Target, a DksA C4-type domain-containing protein: MEENFEERIIETIQKSKSRLSEENRAKLNELELFKNKVPYQILNGWTDLVYELGKNIEELCKLANCELPQIEHIKSKYASLRFDYYFNSSVPRIVEKLIDSLIYEAEDKSERICEYCGADGEIRITKTGSWYLTTCDKCSKEKHDLVKNKDFEKRADKLTSEYSI

Starting nanobody, numbered sequentially along the chain: QVQLVESGGGLVQPRGSLRLSCAASGFSDRFLVMSWYRQAPGKEREMVSTIFVKQPFTNYSDSVKGRFTISRDNAKNTVYLHMNSLKPEDTAVYYCNAYSPRLDPWGQGTQVTVSS

The predicted pose of the binder on its target:
């Protein structure tokens, strides 16, 4: 009873904090790596990117005959994927290096994959400069509060040129 | 190891100007963003300004917009905060931060004091 109750509480928290559709959340939850029910604080367009990353980490750990890591964060920060993990016990350093390389590649790719839809994208900034998101042109138009860098760059250049030493 | 060293702080009169510098040693071009934060006595650390390393994006808190300008010199691995029209409210320790998903170091801070 309590073990099943705790699992239901964890799953409920994951669902409420995740930004994915039910279908995409269920897809990621198929992976053993994500069984601790970490929230997916990304939009749907990065589902396949994170799924492939998770699957590659599972295969690496299987080949190395070591435990799976615990996942701490799966989120968007500064318009790039942030994927944090840790091991509860010591594992060979080469395993950590290889996992870090897989994560680095995924985090780098996320800067060119629209977080909304998965098409080719680029980092954009809101008109207020308050947050960043990688989007394609179509999604950027549909989400009216995004501004390309050109207008922001011109304003920054003016302020810098007015500085007096 | 990556180290961030702030400099350029000091005592200045209201409406004066200062330029802070944040030099990165052992710098990796894996950083996405460099930022300035500040912390006044008895207050929480707050964001002042951010600049992307590879894109021309900058951001400012509302309290400093129009008065402060962030810039970078990638050849020197250095980020600057140009502070104009300084107010007593700007008195704080100013911290430099560099961010990547893998590494998020902070500098030791530099004191800025604006006195009437």
């Amino acid at each position: 009873m309590e073990e099943n109750f705790e699992e239901r509480i964890i799953e409920t928290i994951q669902k409420s904090k995740s930004r994915l559709s039910e279908e995409n959340r269920a897809k990621l939850n198929e992976l053993e790596l994500f069984k601790n029910k970490v929230p997916y604080q990304i939009l749907n367009g990065w589902t396949d990117l994170v799924y492939e990353l998770g699957k590659n980490i599972e295969e690496l750990c299987k080949l190395a005959n070591c435990e799976l890591p615990q996942i701490e964060h799966i989120k968007s920060k500064y318009a790039s994927l942030r994927f944090d993990y840790y091991f509860n016990s010591s594992v060979p350093r080469i395993v950590e290096k290889l996992i870090d390389s897989l994560i680095y590649e995924a985090e780098d790719k996320s800067e060119r994959i629209c977080e909304y839809c998965g098409a080719d994208g680029e980092i954009r900034i809101t008109k207020t400069g308050s947050w960043y998101l990688t989007t394609c042109d179509k999604c950027s138009k549909e989400k009216h509060d995004l501004v390309k860098n050109k207008d922001f760059e011109k304003r920054a250049d003016k302020l810098t040129s007015e500085y007096s030493i | 190891q990556v180290q961030l060293v702030e400099s350029g702080g000091g005592l200045v009169q209201p409406r004066g100007s200062l330029r802070l510098s944040c030099a990165a040693s052992g710098f990796s071009d894996r950083f996405l963003v460099m930022s300035w934060y500040r912390q006044a006595p008895g207050k929480e650390r707050e964001m002042v300004s951010t600049i992307f390393v590879k894109q021309p994006f900058t951001n400012y808190s509302d309290s400093v917009k129009g008065r402060f300008t962030i810039s970078r010199d990638n050849a020197k691995n250095t980020v600057y905060l140009h502070m104009n029209s300084l107010k007593p409210e700007d008195t704080a320790v100013y911290y430099c931060n560099a961010y990547s998903p893998r590494l998020d170091p902070w500098g030791q801070g530099t004191q800025v004091t604006v006195s009437s």

All structures, and all gains, losses and unchanged outcomes described here, were computed rather than measured.

## Mutant 1

Arg30Lys, in the binder's CDR1, left predicted binding essentially unchanged. Arginine had rested against target Tyr104, whereas lysine kept the positive charge but found no stable partner. That contact therefore appeared to contribute little at this stage, and the starting sequence remained the working design.

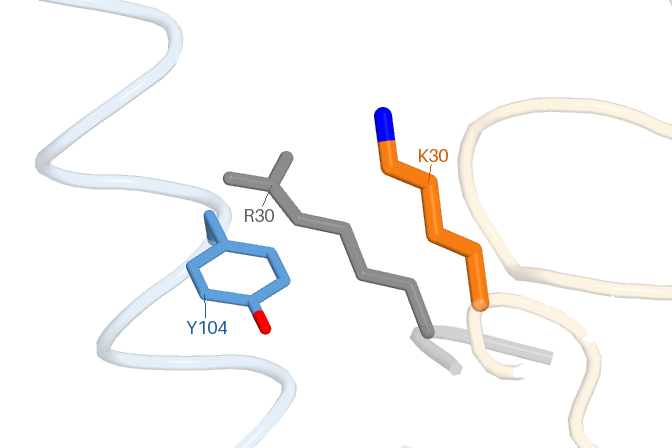
Arg30Lys is shown beside target Tyr104, with the old side chain in gray, the new one in orange and the target in blue. These views use one predicted model apiece and draw its polar contacts as dashes; the text counts only contacts that most of the models share.

## Mutant 2

Asp29Ser and Leu32Ile in CDR1, Pro56Phe in CDR2 and Pro101Ser in CDR3 were together predicted to improve binding. Proline 101 had only packed against target Glu107, but serine, which can donate a hydrogen bond, formed one with it. Ser29 and Phe56 made no lasting contacts, and Ile32 only grazed the target. As the binder shifted, its Lys54 gained a salt bridge to target Asp108, while also approaching the like-charged Arg112, and its Gln55 met target Ile123. The new polar pairings may have helped, although no substitution was isolated. All four entered the working design.

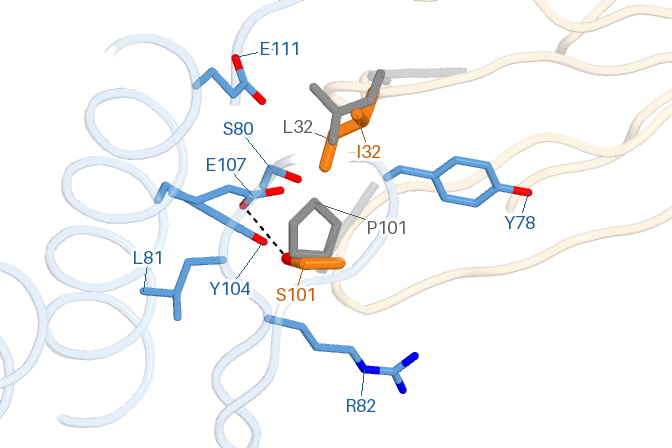
Pro101Ser and Leu32Ile are shown with target residues including Tyr78, Ser80, Glu107 and Glu111.

## Mutant 3

Tyr99Phe, in CDR3, scored below the working design and was dropped. The ring still lay against target Lys77 and Tyr78 and, in a shifted pose, also reached Arg82. The result suggested a role for the tyrosine hydroxyl, but the contacts did not explain it.

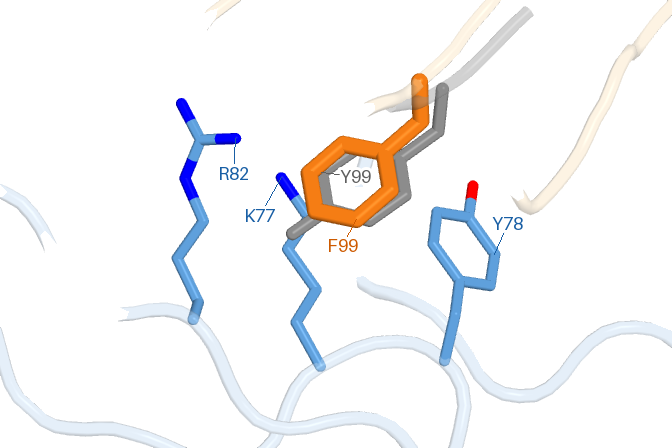
Tyr99Phe is shown with target Lys77, Tyr78 and Arg82.

## Mutant 4

The CDR3 substitution Asp104Glu scored about level with the working design. Aspartate had only brushed target Lys77, and glutamate, longer by a methylene group, formed a salt bridge with it. Exposed ion pairs often gain little over contact with water, which may explain the neutral result. Aspartate was retained.

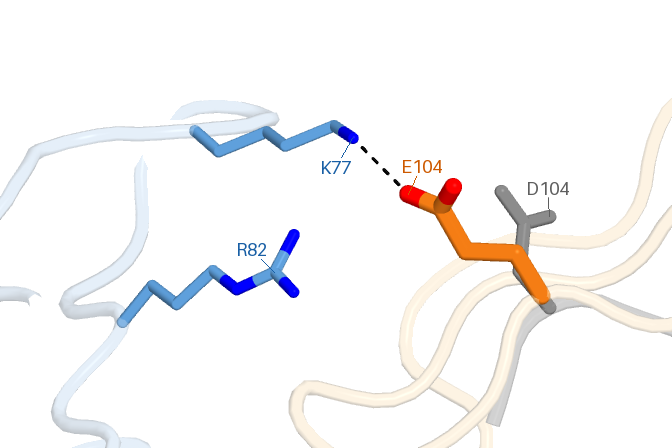
Asp104Glu is shown near target Lys77 and Arg82.

## Mutant 5

Combining Ser29Thr in CDR1, Thr58Ile and Asn59Tyr in CDR2, and Arg102Leu in CDR3 was predicted to impair binding severely. The mutant could not be placed reliably on the target and was discarded. Previously, binder Asn59 had hydrogen-bonded to target Tyr132, the binder's Thr58 backbone to target Asn149, and binder Arg102 had formed a salt bridge with target Asp100. Removing that positive charge or crowding position 59 with a ring could each have contributed.

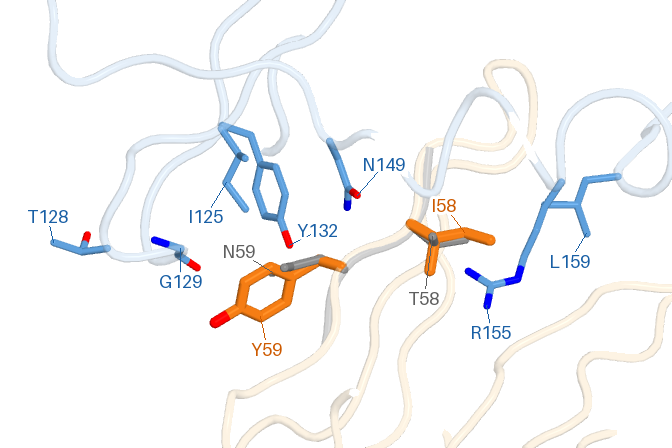
Asn59Tyr and Thr58Ile are overlaid on the earlier pose, near target Ile125, Gly129, Tyr132 and Asn149.

## Mutant 6

A mutant carrying Ser29Ile and Val33Asn in CDR1, Phe57Leu in CDR2 and Asp104Gly in CDR3 scored far below the working design. No dependable bound arrangement emerged, and the set was not kept. Binder Val33 had packed against target Tyr78, and binder Phe57 had covered the patch around target Ile123, Ile125 and Tyr132. A polar amide at position 33 may have suited the tyrosine ring poorly, but its effect could not be separated from the others.

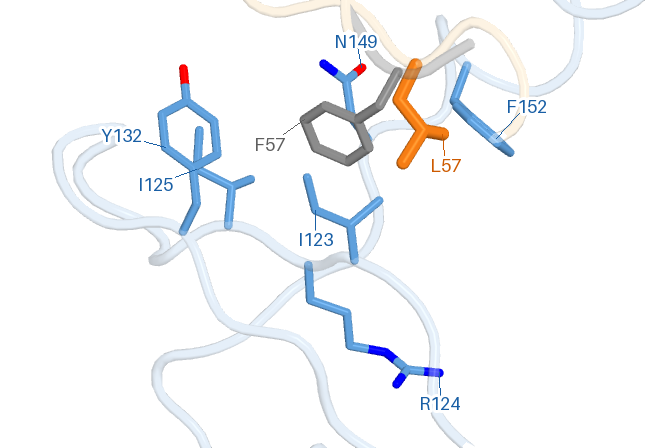
Phe57Leu is overlaid on the earlier pose, among target Ile123, Arg124, Ile125, Tyr132 and Asn149.

## Mutant 7

Ile51Phe, Lys54Gln and Asn59Asp in CDR2, with Ser101Gly in CDR3, were predicted to impair binding greatly. Neutral Gln54 lost the salt bridge to target Asp108, and Gly101 exchanged the hydrogen bond to target Glu107 for a backbone bond to Arg82. Asp59 preserved the bond to target Tyr132, while position 51 stayed out of contact. The binder moved, drawing its Phe57 away from target Ile125, Tyr132 and Asn149. Polar and packing losses may both have mattered, and the working design stood.

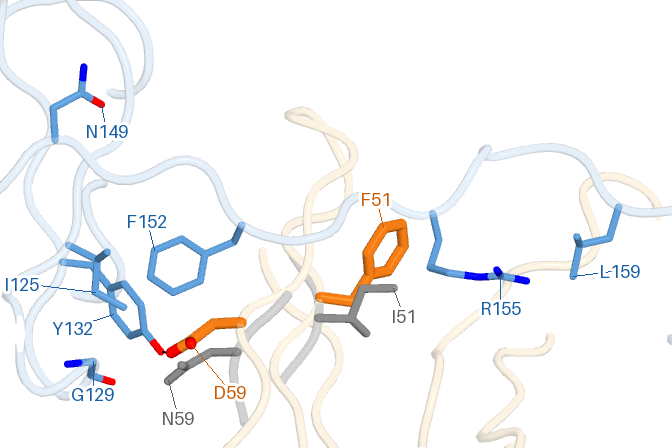
Asn59Asp and Ile51Phe are shown with target residues including Ile125, Tyr132 and Phe152.

## Mutant 8

With Phe56Trp and Asn59His in CDR2 and Tyr99Ser and Ser101Tyr in CDR3, the binder scored below the working design. In an altered pose, Trp56 reached target Asp157 and Thr160, and His59 maintained the hydrogen bond to target Tyr132. Ser99 bonded to target Arg82 but gave up the packing against Lys77, and Tyr101 moved its hydrogen bond from target Glu107 to Asp100. The added contacts apparently did not compensate for those displaced, and none of the substitutions was adopted.

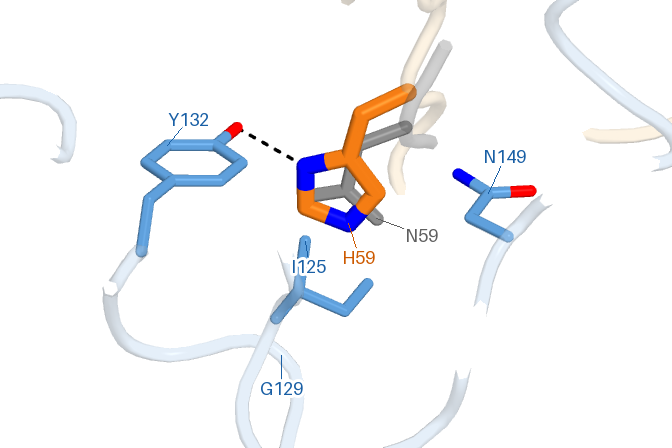
Asn59His is shown with target Ile125, Gly129, Tyr132 and Asn149.

## Mutant 9

Phe31Val and Ile32Tyr in CDR1, Phe57His in CDR2 and Ser101Thr in CDR3 jointly scored far below the working design and were set aside. No credible complex was obtained, so only the former contacts offered clues. Histidine may have been too polar for target Ile123 and Ile125, and branched threonine may have disturbed the bond to target Glu107. Tyrosine also added bulk where binder Ile32 had just skimmed the surface.

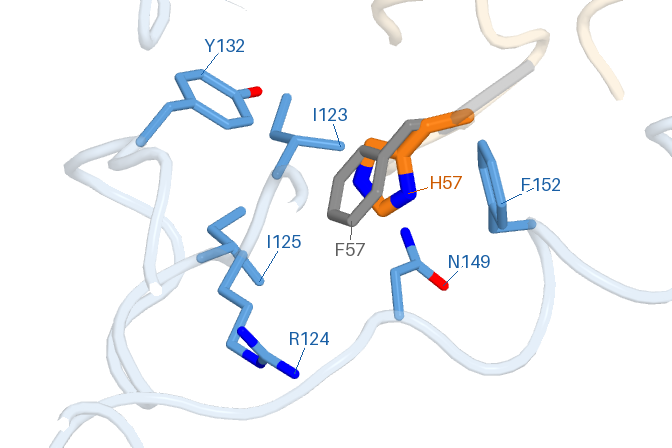
Phe57His is overlaid on the earlier pose, beside target Ile123, Ile125, Tyr132 and Asn149.

## Mutant 10

On its own, Phe52Asn in CDR2 was predicted to impair binding severely. The phenyl ring had packed against target Tyr78, Ile123 and Tyr132, and with a small polar amide in its place the binder had no well-defined pose. This isolated change suggested that Phe52 was a hydrophobic anchor, and the working design kept it.

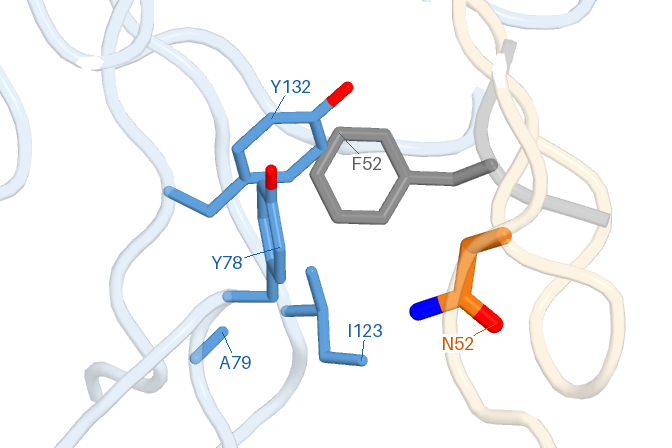
Phe52Asn is shown with target Tyr78, Ala79, Ile123 and Tyr132.

## Mutant 11

Phe31Ile, in CDR1, scored above the working design and was carried forward. Neither side chain touched the target consistently, but the pose changed: binder Ser29 and Ser101 settled against target Tyr104, and binder Arg102 against target Asp84. The benefit was probably indirect, perhaps because the smaller residue allowed the loops to sit differently.

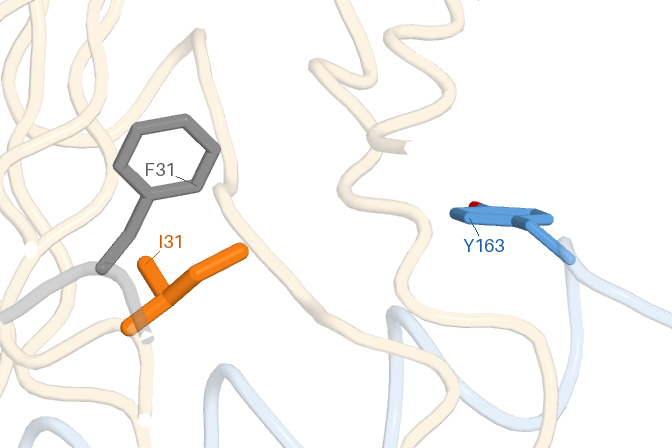
Phe31Ile is shown with target Tyr163.

## Mutant 12

Ser28Asn and Ser35His in CDR1, together with Phe56Gln and Phe57Trp in CDR2, were predicted to impair binding. His35 gained packing and a hydrogen bond with target Tyr78, while positions 28 and 56 remained peripheral. The larger Trp57 reached target Phe152 but left Ile125 and Asn149, and in the shifted pose binder Asn59 lost a hydrogen bond to the backbone of target Gly129. Disturbance of CDR2 may have outweighed gains elsewhere. The working design was unchanged.

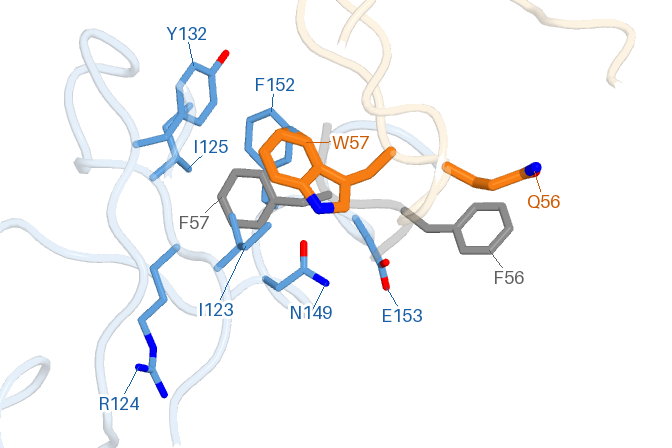
Phe57Trp and Phe56Gln are shown with target residues including Ile123, Ile125, Tyr132 and Phe152.

## Mutant 13

Ser28Thr in CDR1, Phe56Gly and Phe57Leu in CDR2, and Asp104Glu in CDR3 were predicted to improve binding, and the mutant became the working design. Binder Asp104 had by now formed a salt bridge with target Lys77, and Glu104 engaged both Lys77 and Arg82. Binder Arg102 also gained packing against target Ile103. Thr28 stayed marginal, and CDR2 loosened: Gly56 made no stable contact, Leu57 only brushed target Ile123, and binder Lys54 lost its bridge to target Asp108.

The contacts did not clearly explain the gain, particularly as Asp104Glu alone had been neutral earlier. The result did show that Phe57Leu, also present in mutant 6, could be accommodated.

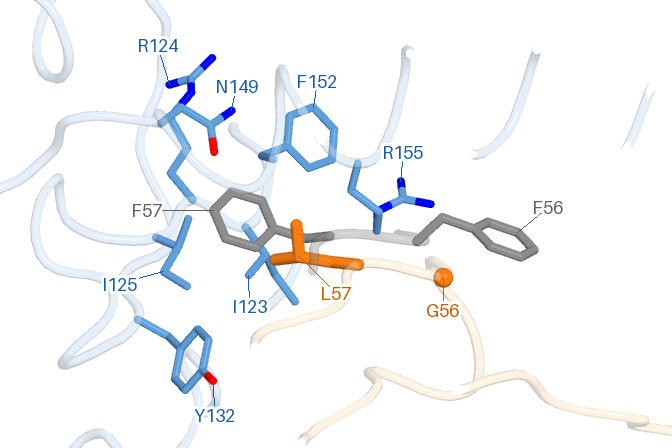
Phe57Leu and Phe56Gly are shown with target residues including Ile123, Ile125, Tyr132 and Asn149.

## Mutant 14

The combination of Val33Ala in CDR1, Gln55Asn and Thr58Leu in CDR2, and Glu104Ala in CDR3 scored far below the working design and was discarded. Ala104 could not pair with target Lys77 and Arg82, and the shorter Asn55 lost the hydrogen bond to target Glu111. Ala33 still met target Tyr78, and Leu58 made only glancing contact. The binder shifted, and its Lys54 gained salt bridges to target Asp108 and Glu111, which apparently did not offset the losses.

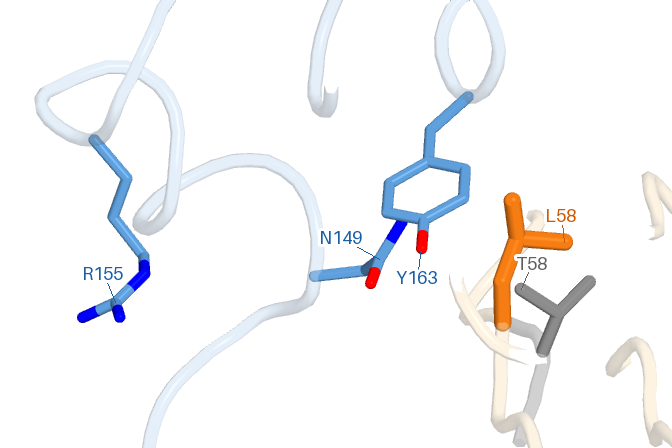
Thr58Leu is shown with target Asn149, Arg155 and Tyr163.

## Mutant 15

Gly56Pro, Leu57Phe and Thr58Val in CDR2, plus Glu104Asp in CDR3, were predicted to impair binding greatly. CDR2 packing expanded, with Pro56 against target Ala156, Phe57 across the Ile123 patch, and Val58 against target Phe152. However, the shorter Asp104 held target Arg82 without Lys77, and the shift in pose separated binder Ser29 from target Tyr104. Extra packing in one loop may have come at the expense of the others, although the size of the drop was not explained. The set was not retained.

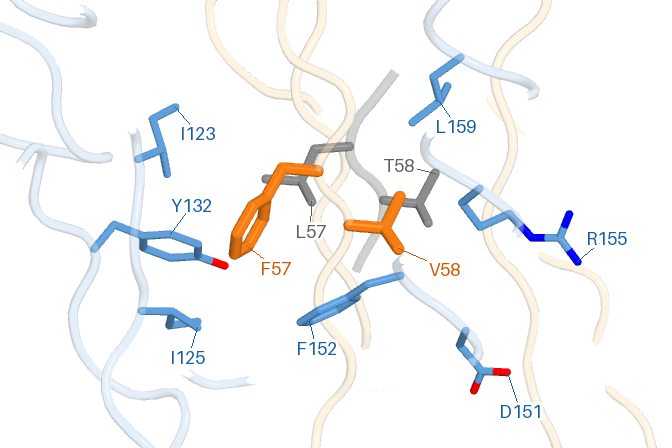
Leu57Phe and Thr58Val are shown with target residues including Ile123, Ile125, Tyr132 and Phe152.

## Mutant 16

The single CDR1 substitution Ser29Phe scored above the working design. Serine had contacted only target Tyr104, whereas the phenyl ring extended across Asp100, Ser101 and Tyr104 of the target helix. Binder Arg30 also came to rest on Tyr104 as binder Ser101 left it, and binder Arg102 gained a salt bridge to target Glu107. Broader coverage of the helix plausibly accounted for the gain, and Phe29 was kept.

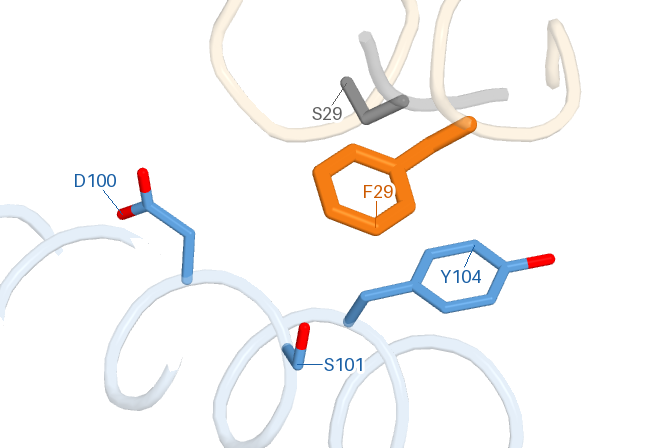
Ser29Phe is shown with target Asp100, Ser101 and Tyr104.

## Mutant 17

Thr58Val, in CDR2, had no appreciable effect on predicted binding. The pose shifted, and slight contacts with target Ile125 and Phe152 gave way to slight ones with Glu153 and Ala156. The threonine hydroxyl thus seemed dispensable at this edge of the interface, but the substitution was not adopted.

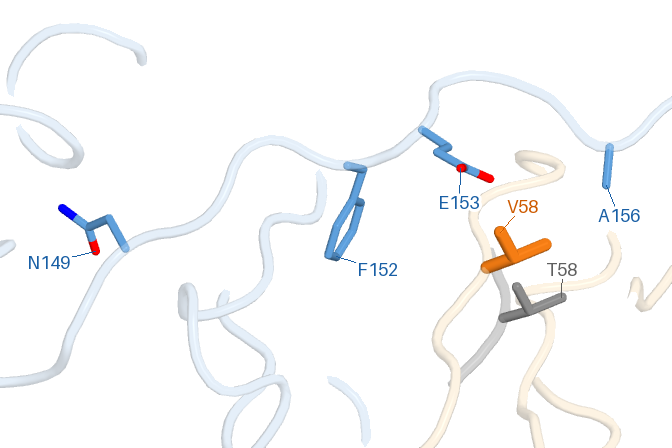
Thr58Val is shown with target Asn149, Phe152, Glu153 and Ala156.

## Final design and target preferences

Mutant 16 was the best design overall, scoring far above the starting nanobody with a confidently predicted interface. It carried Ser28Thr, Asp29Phe, Phe31Ile, Leu32Ile, Pro56Gly, Phe57Leu, Pro101Ser and Asp104Glu.

Final sequence: QVQLVESGGGLVQPRGSLRLSCAASGFTFRIIVMSWYRQAPGKEREMVSTIFVKQGLTNYSDSVKGRFTISRDNAKNTVYLHMNSLKPEDTAVYYCNAYSSRLEPWGQGTQVTVSS

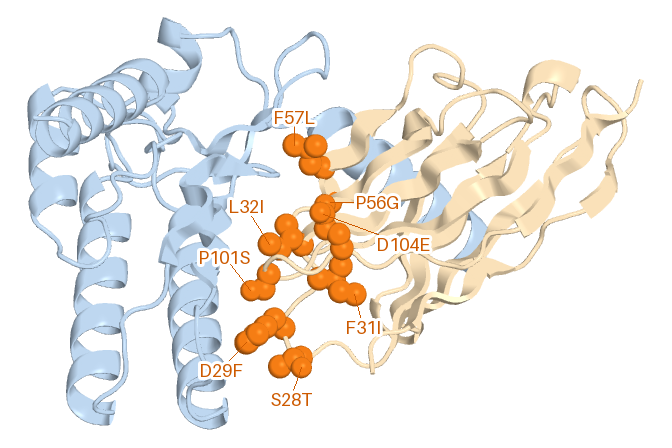
The final complex is shown with the target in pale blue, the binder in pale orange and side chains that differ from the start as orange spheres.

The predictions favored a hydrophobic center, with binder Phe52 against target Tyr78, Ile123 and Tyr132, and binder Val33 and Tyr99 also on Tyr78. In the final model, binder Leu57 lay across target Ile123, Ile125, Tyr132 and Asn149, while the compact amide of binder Asn59 bonded to target Tyr132 and the Gly129 backbone. An aromatic ring was preferred to serine at binder position 29, over the target helix, and isoleucine to phenylalanine at the noncontacting position 31.

Around this center, the favored design matched the target's charges. Binder Glu104 paired with target Lys77 and Arg82. On the target's acidic helix, binder Arg102 paired with Asp100 and Glu107, and binder Arg30 with Asp108 and Glu111, while binder Ser101 and Gln55 hydrogen-bonded to Glu107 and Glu111, respectively. None of these polar contacts was shown to be beneficial in isolation.

The predictions argued most directly against a small polar residue at binder position 52 and against removing the Tyr99 hydroxyl. Less certainly, because the evidence came from combined substitutions, they disfavored histidine or tryptophan at binder position 57 and loss of charge at 102 or 104. Added contacts were a poor guide when they displaced established ones.